# Fitting a nanobody to an acidic metallopeptidase site

An acidic protein surface poses a chemical problem: its carboxylates are well solvated, so a binder that covers them must make up for the water it displaces. This site, on a metallopeptidase family protein from Opitutaceae, mixed many glutamates and aspartates with hydrophobic side chains and a short strand offering backbone hydrogen bonds. Every structure and outcome described here was computed, and none came from a binding experiment.

Target sequence: MTLNDLRKIAAAEISATIAELSPPLRPHAERIPVLCHDHPSPEILGAEFEPDILGLFVGPAHGDSIGDEVGPPTQILLFLSNLWDYAEHDRETFLDEVHITYLHELGHYFGWDEDDLAERDLD

Starting nanobody: EVQLQASGGGLVQAGGSLRLSCAASGSSFRIRSAAWYRQSPGKERELVAKSNNGITYYADSVKGRFTISNDAAKNTVDLQMNSLKPEDTAVYYCNAVFGDRDERFGVQLDVWGQGTQVTVSS

Residues are numbered sequentially along each chain, without an antibody numbering scheme. In the starting model, the nanobody's third binding loop, CDR3, ran along the target's strand from Gly55 to Val58, while its framework touched the target's Ile66 and Val70. A script chose the nanobody mutations, and each variant was built from and compared with the incumbent, the best design up to that point.

Variant 1. Gly106Glu and Gln108Phe changed two CDR3 residues that both made backbone hydrogen bonds with the target's Phe57. Gly106 also bonded to the target's Gly55 and Glu105, and Gln108 lay against the target's Phe49, Leu56 and Val58. The pair was far inferior by the score. The nanobody could no longer be placed reliably, perhaps because larger side chains crowded the strand pairing.

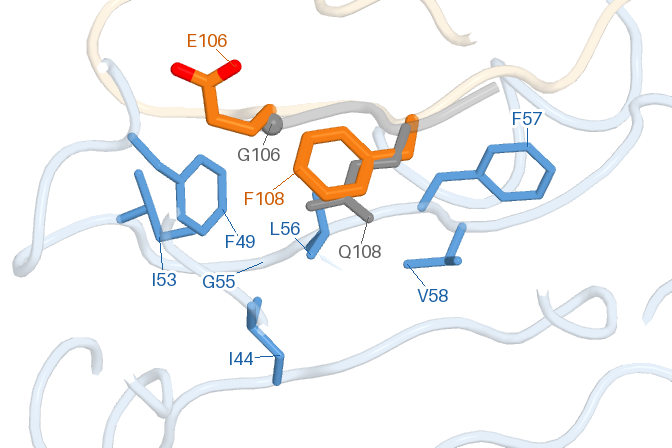
Gly106Glu and Gln108Phe are shown with the target's Phe49, Gly55 and Phe57, with old side chains in gray, new ones in orange and target residues in blue. These views use one predicted model apiece and draw its polar contacts as dashes; the description keeps to bonds found in a majority of the models.

Variant 2. Arg101Phe replaced a CDR3 arginine that touched the target's Glu50 and formed a salt bridge with its Asp52. Predicted binding was essentially unchanged, and the incumbent stayed. The phenylalanine found no lasting contact, and the nanobody's Arg104 lost its salt bridge to the target's Glu97. The contacts did not explain why these losses cost so little.

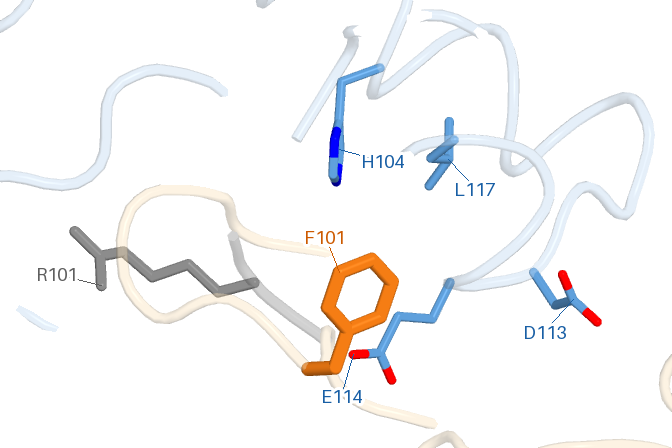
Arg101Phe is shown with the target's His104, Asp113 and Glu114, with the old binder laid onto the new pose.

Variant 3. Leu109Asn and Asp110Gln altered the end of CDR3, where the leucine rested on the target's Phe57 and Ala61 and the aspartate paired its backbone with the target's Gly59. Together they were predicted to impair binding severely. No dependable binding geometry emerged. Losing hydrophobic cover for the target's Phe57 was a plausible cause, although the charge removed by Asp110Gln may also have mattered.

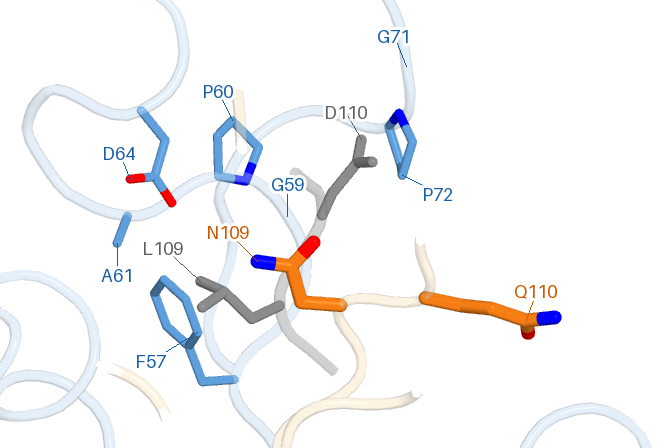
Leu109Asn and Asp110Gln appear with the target's Phe57, Gly59, Pro60 and Ala61.

Variant 4. Gly106Leu added a branched side chain to the CDR3 residue whose backbone bonded to the target's Gly55, Phe57 and Glu105. By the score, this was far inferior. The model gave no trustworthy arrangement of the complex, which suggested that such a close approach to the strand needed glycine's small size or its backbone freedom.

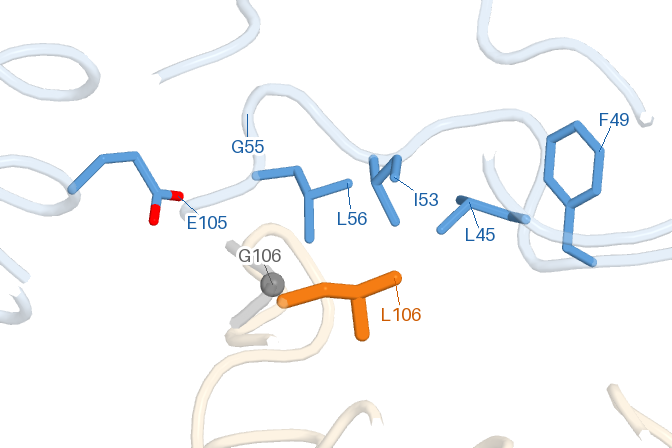
Gly106Leu is drawn with the target's Gly55, Leu56 and Glu105.

Variant 5. Arg30Asn changed a CDR1 residue with no persistent contact, and Arg104Ile changed a well-connected one in CDR3. Arg104 lay against the target's Leu54 and Tyr86, formed a salt bridge with its Glu97 and hydrogen-bonded to its Asp123 backbone. A large impairment of binding was predicted. The nanobody's placement became uncertain, and the earlier contacts made Arg104Ile the likelier cause.

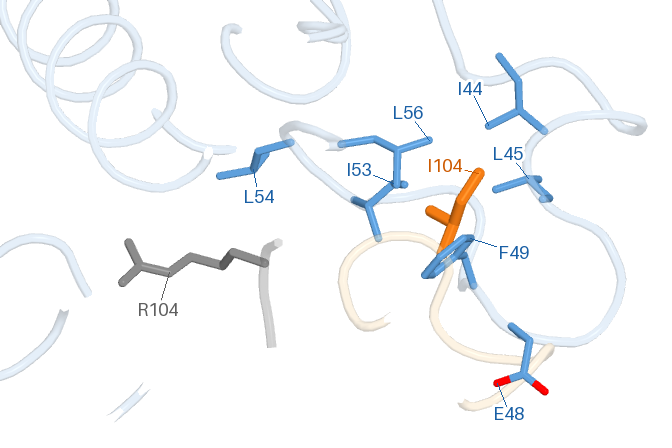
Arg104Ile is shown with the target's Phe49, Ile53 and Leu54, with the variant laid onto the earlier design's pose.

Variant 6. Arg104Leu and Gly106Ser replaced the arginine paired with the target's Glu97 and the glycine bonded to the target's strand. This variant was far inferior by the score. It had no well-defined docking position, and the lost charge, the added side chain or both could have been responsible.

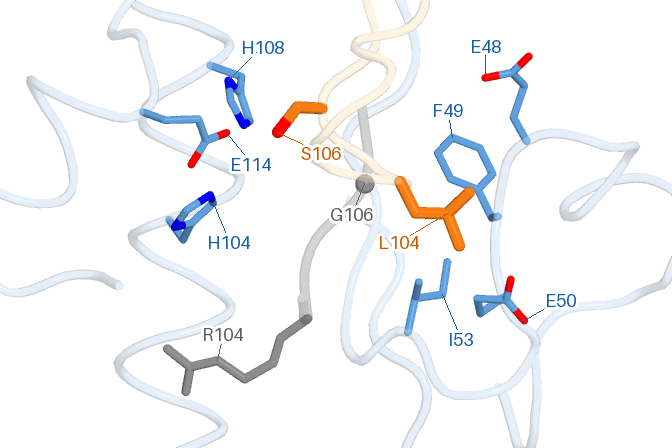
Arg104Leu and Gly106Ser appear with the target's Phe49, His104 and His108, with the variant laid onto the earlier design's pose.

Variant 7. Arg32Gly removed a CDR1 side chain that leaned on the target's Glu48. The score was about level, so the starting design remained the incumbent. Glycine made no stable contact, implying that the arginine had contributed little in this setting.

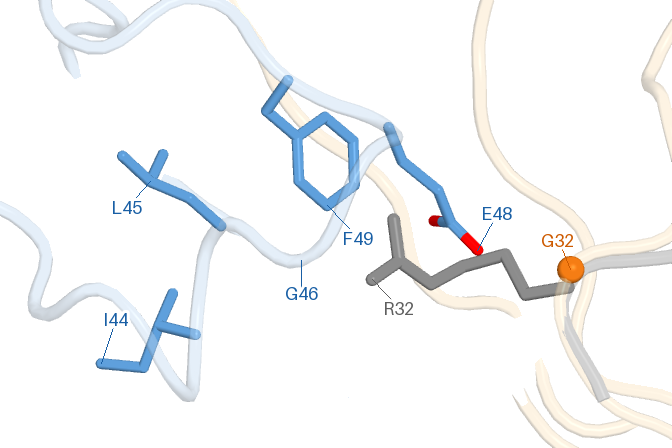
Arg32Gly is drawn with the target's Ile44, Glu48 and Phe49.

Variant 8. Ser33Ala took the hydroxyl off a CDR1 residue that had no consistent partner on the target. It was predicted to improve binding, and the variant became the incumbent. The nanobody's Ala33 and Ala35 now both touched the target's Val70, while its Arg32 and Tyr37 gained hydrogen bonds to the target's backbone at Ile44 and Asp68, respectively. In exchange, the nanobody's Arg104 lost its hydrogen bond to the target's Tyr86, and its Trp112 lost contact with the valine. A less polar surface probably suited that hydrophobic side chain.

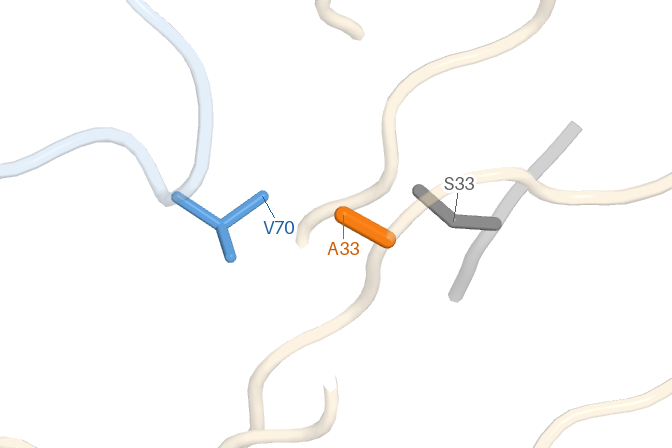
Ser33Ala is shown with the target's Val70.

Variant 9. Arg32His and Asp102Lys changed CDR1 and CDR3 together. In the incumbent, Arg32 formed a salt bridge with the target's Glu48 and bonded to the backbone of its Glu43 and Ile44, while Asp102 sat beside the target's like-charged Glu114. The combination was superior by the score, and both mutations were carried forward. His32 hydrogen-bonded to the target's Glu48, Lys102 rested against the target's Glu114, and the nanobody's Arg101 gained a salt bridge to the target's Glu50. Relief of charge repulsion was a likely contribution, though neither mutation was tested alone.

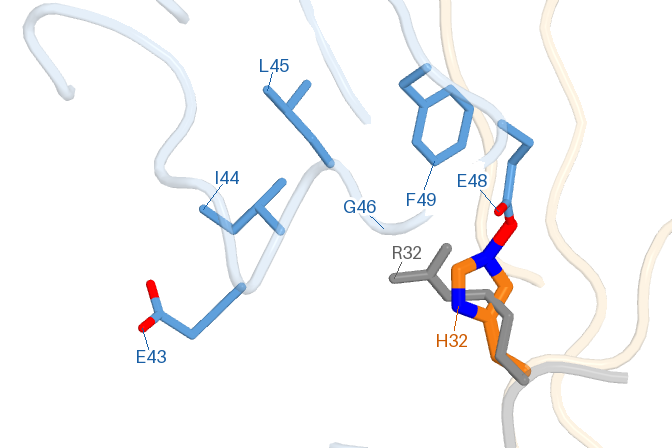
Arg32His appears with the target's Glu43, Ile44 and Glu48.

Variant 10. Lys50Arg and Ser51His fell in CDR2, where the lysine touched the target's Val70 and the serine had no regular contact. They left predicted binding about where it was and were not kept. Arginine touched the same valine and histidine found no partner, consistent with a largely unaltered interface.

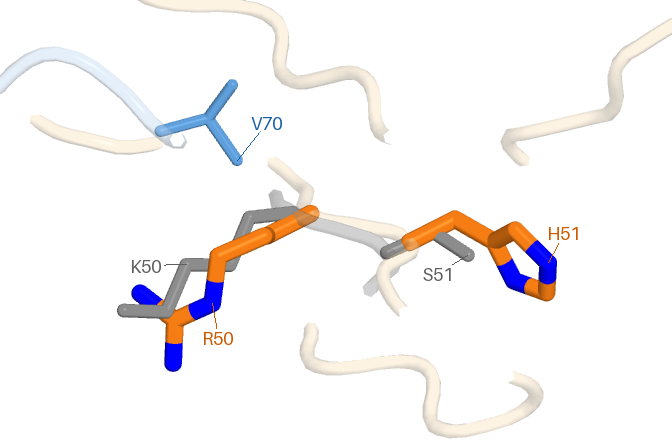
Lys50Arg and Ser51His are drawn with the target's Val70.

Variant 11. Gly99Val enlarged a CDR3 residue that only grazed the target's Glu48 and Phe49. The result was far inferior by the score. Valine made fuller contact with both, and the nanobody's Tyr93 reached the target's Ile66. However, the nanobody's Ala33 and Ala35 left the target's Val70, and its Tyr37 lost the bond to the target's Asp68. The added bulk seemed to gain local contact at the expense of fit elsewhere.

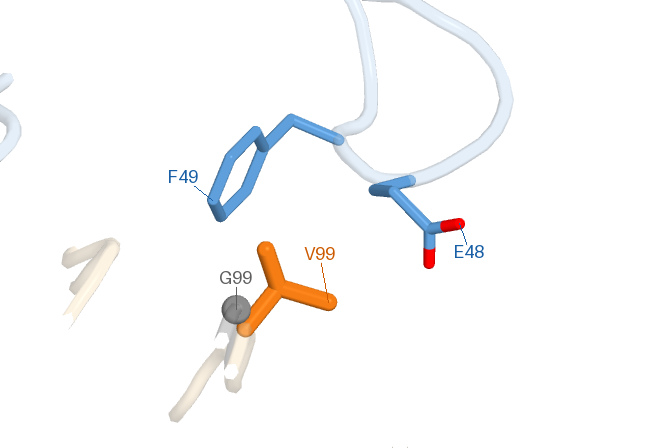
Gly99Val is shown with the target's Glu48 and Phe49.

Variant 12. Arg104Leu, now on its own, replaced the arginine that contacted the target's Leu54, Tyr86, Glu97 and Asp123. It was predicted to impair binding greatly. The complex could not be modelled with confidence. Leucine can offer hydrophobic contact but no salt bridge or side-chain hydrogen bond, so the arginine's charged tip was probably what this position needed.

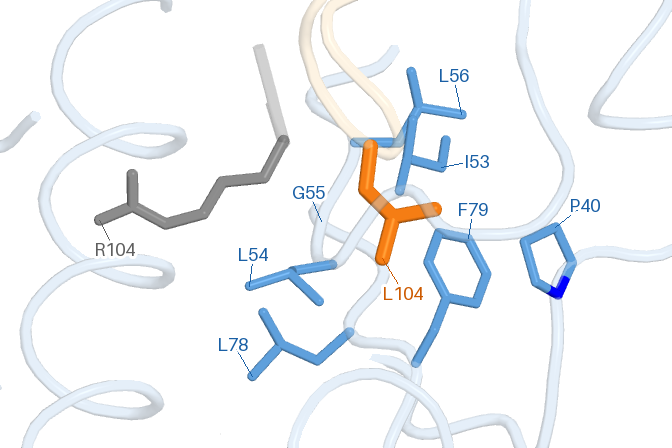
Arg104Leu appears with the target's Ile53, Leu54 and Leu56, with the variant laid onto the earlier design's pose.

Variant 13. Ala34Val changed a CDR1 residue that brushed the target's Val70, and Lys102Asp put aspartate back where lysine touched the target's Glu114. The pair was inferior by the score. Valine made no more contact than alanine had, Asp102 again faced a like charge, and the nanobody's Arg101 lost its salt bridge to the target's Glu50. This fitted the repulsion argument, although Ala34Val could have shared the blame.

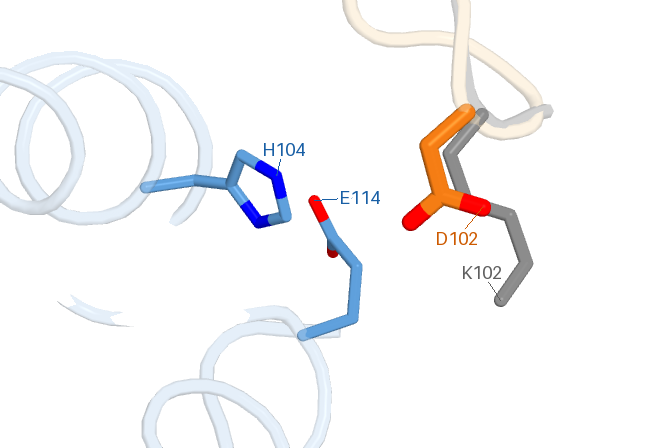
Lys102Asp is drawn with the target's His104 and Glu114.

Variant 14. Phe105Lys replaced a CDR3 ring nestled against the target's Thr101, His104 and Asp123. Binding was predicted to be strongly impaired. Lysine kept the threonine and histidine contacts and formed a salt bridge with the target's Glu97, but the nanobody shifted. Its Arg104 lost the links to the target's Glu97 and Asp123, and its Arg101 lost the bridge to the target's Glu50. The lysine may have competed with the neighbouring arginine while filling the ring's space poorly.

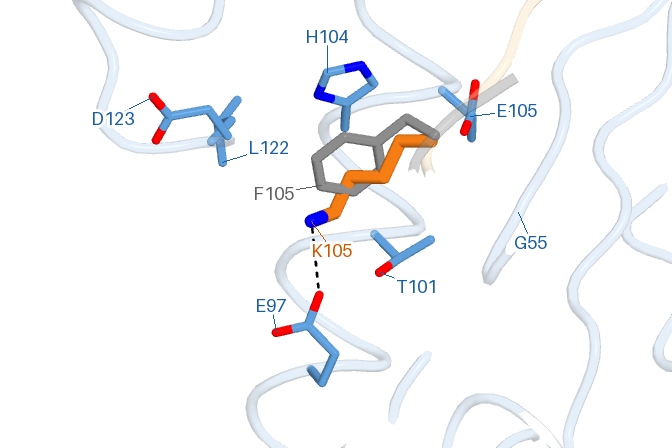
Phe105Lys is shown with the target's Glu97, Thr101, His104 and Asp123.

Variant 15. Gly99Ser and Arg104Trp changed the glycine that skimmed the target's Glu48 and Phe49 and the arginine that paired with its Glu97. By the score, the variant was far inferior. No reliable binding mode was found. Tryptophan's lack of a positive charge could account for this, but a cost from the serine could not be excluded.

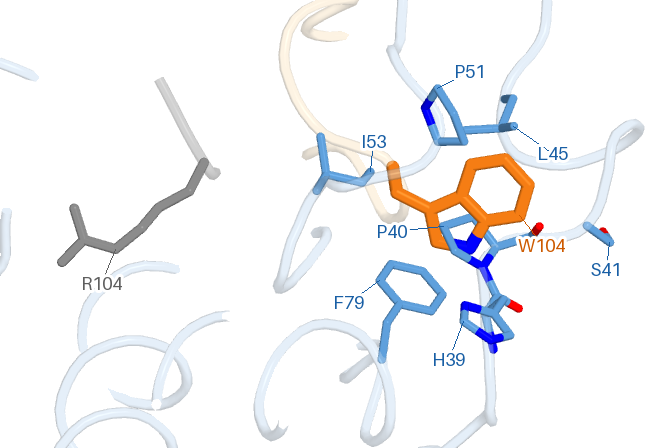
Arg104Trp appears with the target's Pro40, Ile53 and Phe79, with the variant laid onto the earlier design's pose.

Variant 16. Phe98Leu trimmed a CDR3 residue that had no sustained contact with the target. This variant was superior by the score and became the incumbent. Leucine had no sustained contact either, so the contacts did not explain the gain; an indirect effect on loop shape was possible.

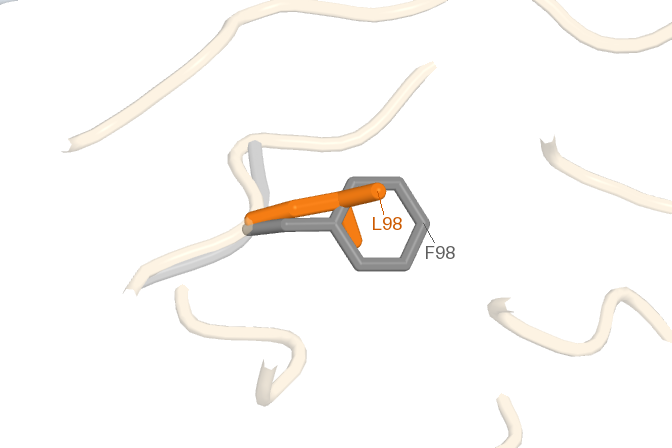
Phe98Leu is shown with no target residue close enough to be drawn.

The best design overall was variant 16, which carried Arg32His, Ser33Ala, Phe98Leu and Asp102Lys. It was far superior to the starting nanobody by the score, and its interface was predicted with confidence.

Final nanobody: EVQLQASGGGLVQAGGSLRLSCAASGSSFRIHAAAWYRQSPGKERELVAKSNNGITYYADSVKGRFTISNDAAKNTVDLQMNSLKPEDTAVYYCNAVLGDRKERFGVQLDVWGQGTQVTVSS

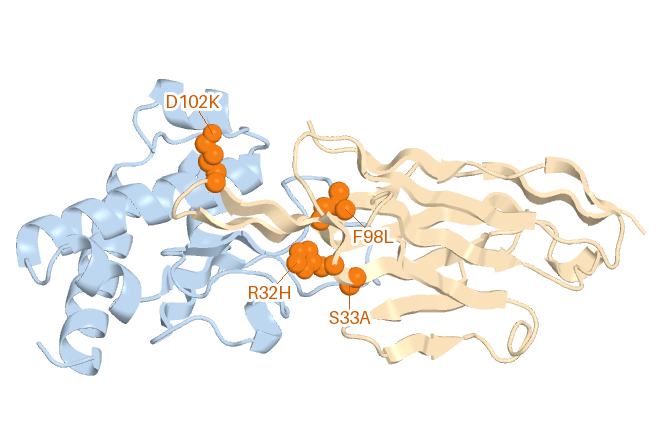
The whole final complex is shown with the target in pale blue, the nanobody in pale orange and the side chains that differ from the start as orange spheres.

The predictions favored a binder whose CDR3 residues 104 to 110 carried the interface, pairing backbone to backbone with the target from Leu54 to Gly59. Single mutations pointed to three needs in that nanobody segment: arginine at 104 to reach the target's Glu97, the phenylalanine ring at 105 against the target's Thr101 and His104, and glycine at 106. The nanobody's hydrophobic Val107 and Leu109 covered the target's Phe57, and its Gln108 and Asp110 extended the hydrogen bonding, although Val107 was never mutated and the others were changed only in pairs.

Around that core, the predictions favored a small nonpolar residue at binder position 33 facing the target's Val70, leucine at 98, glycine at 99, and histidine at 32 together with lysine at 102. Binder positions 50, 51 and 101 tolerated the changes tried. The predictions argued against bulk at binder positions 99 and 106, a hydrophobic replacement at 104, and probably an acid beside the target's Glu114. Even on this acidic surface, they did not favor a new salt bridge made at the cost of the nanobody's Phe105.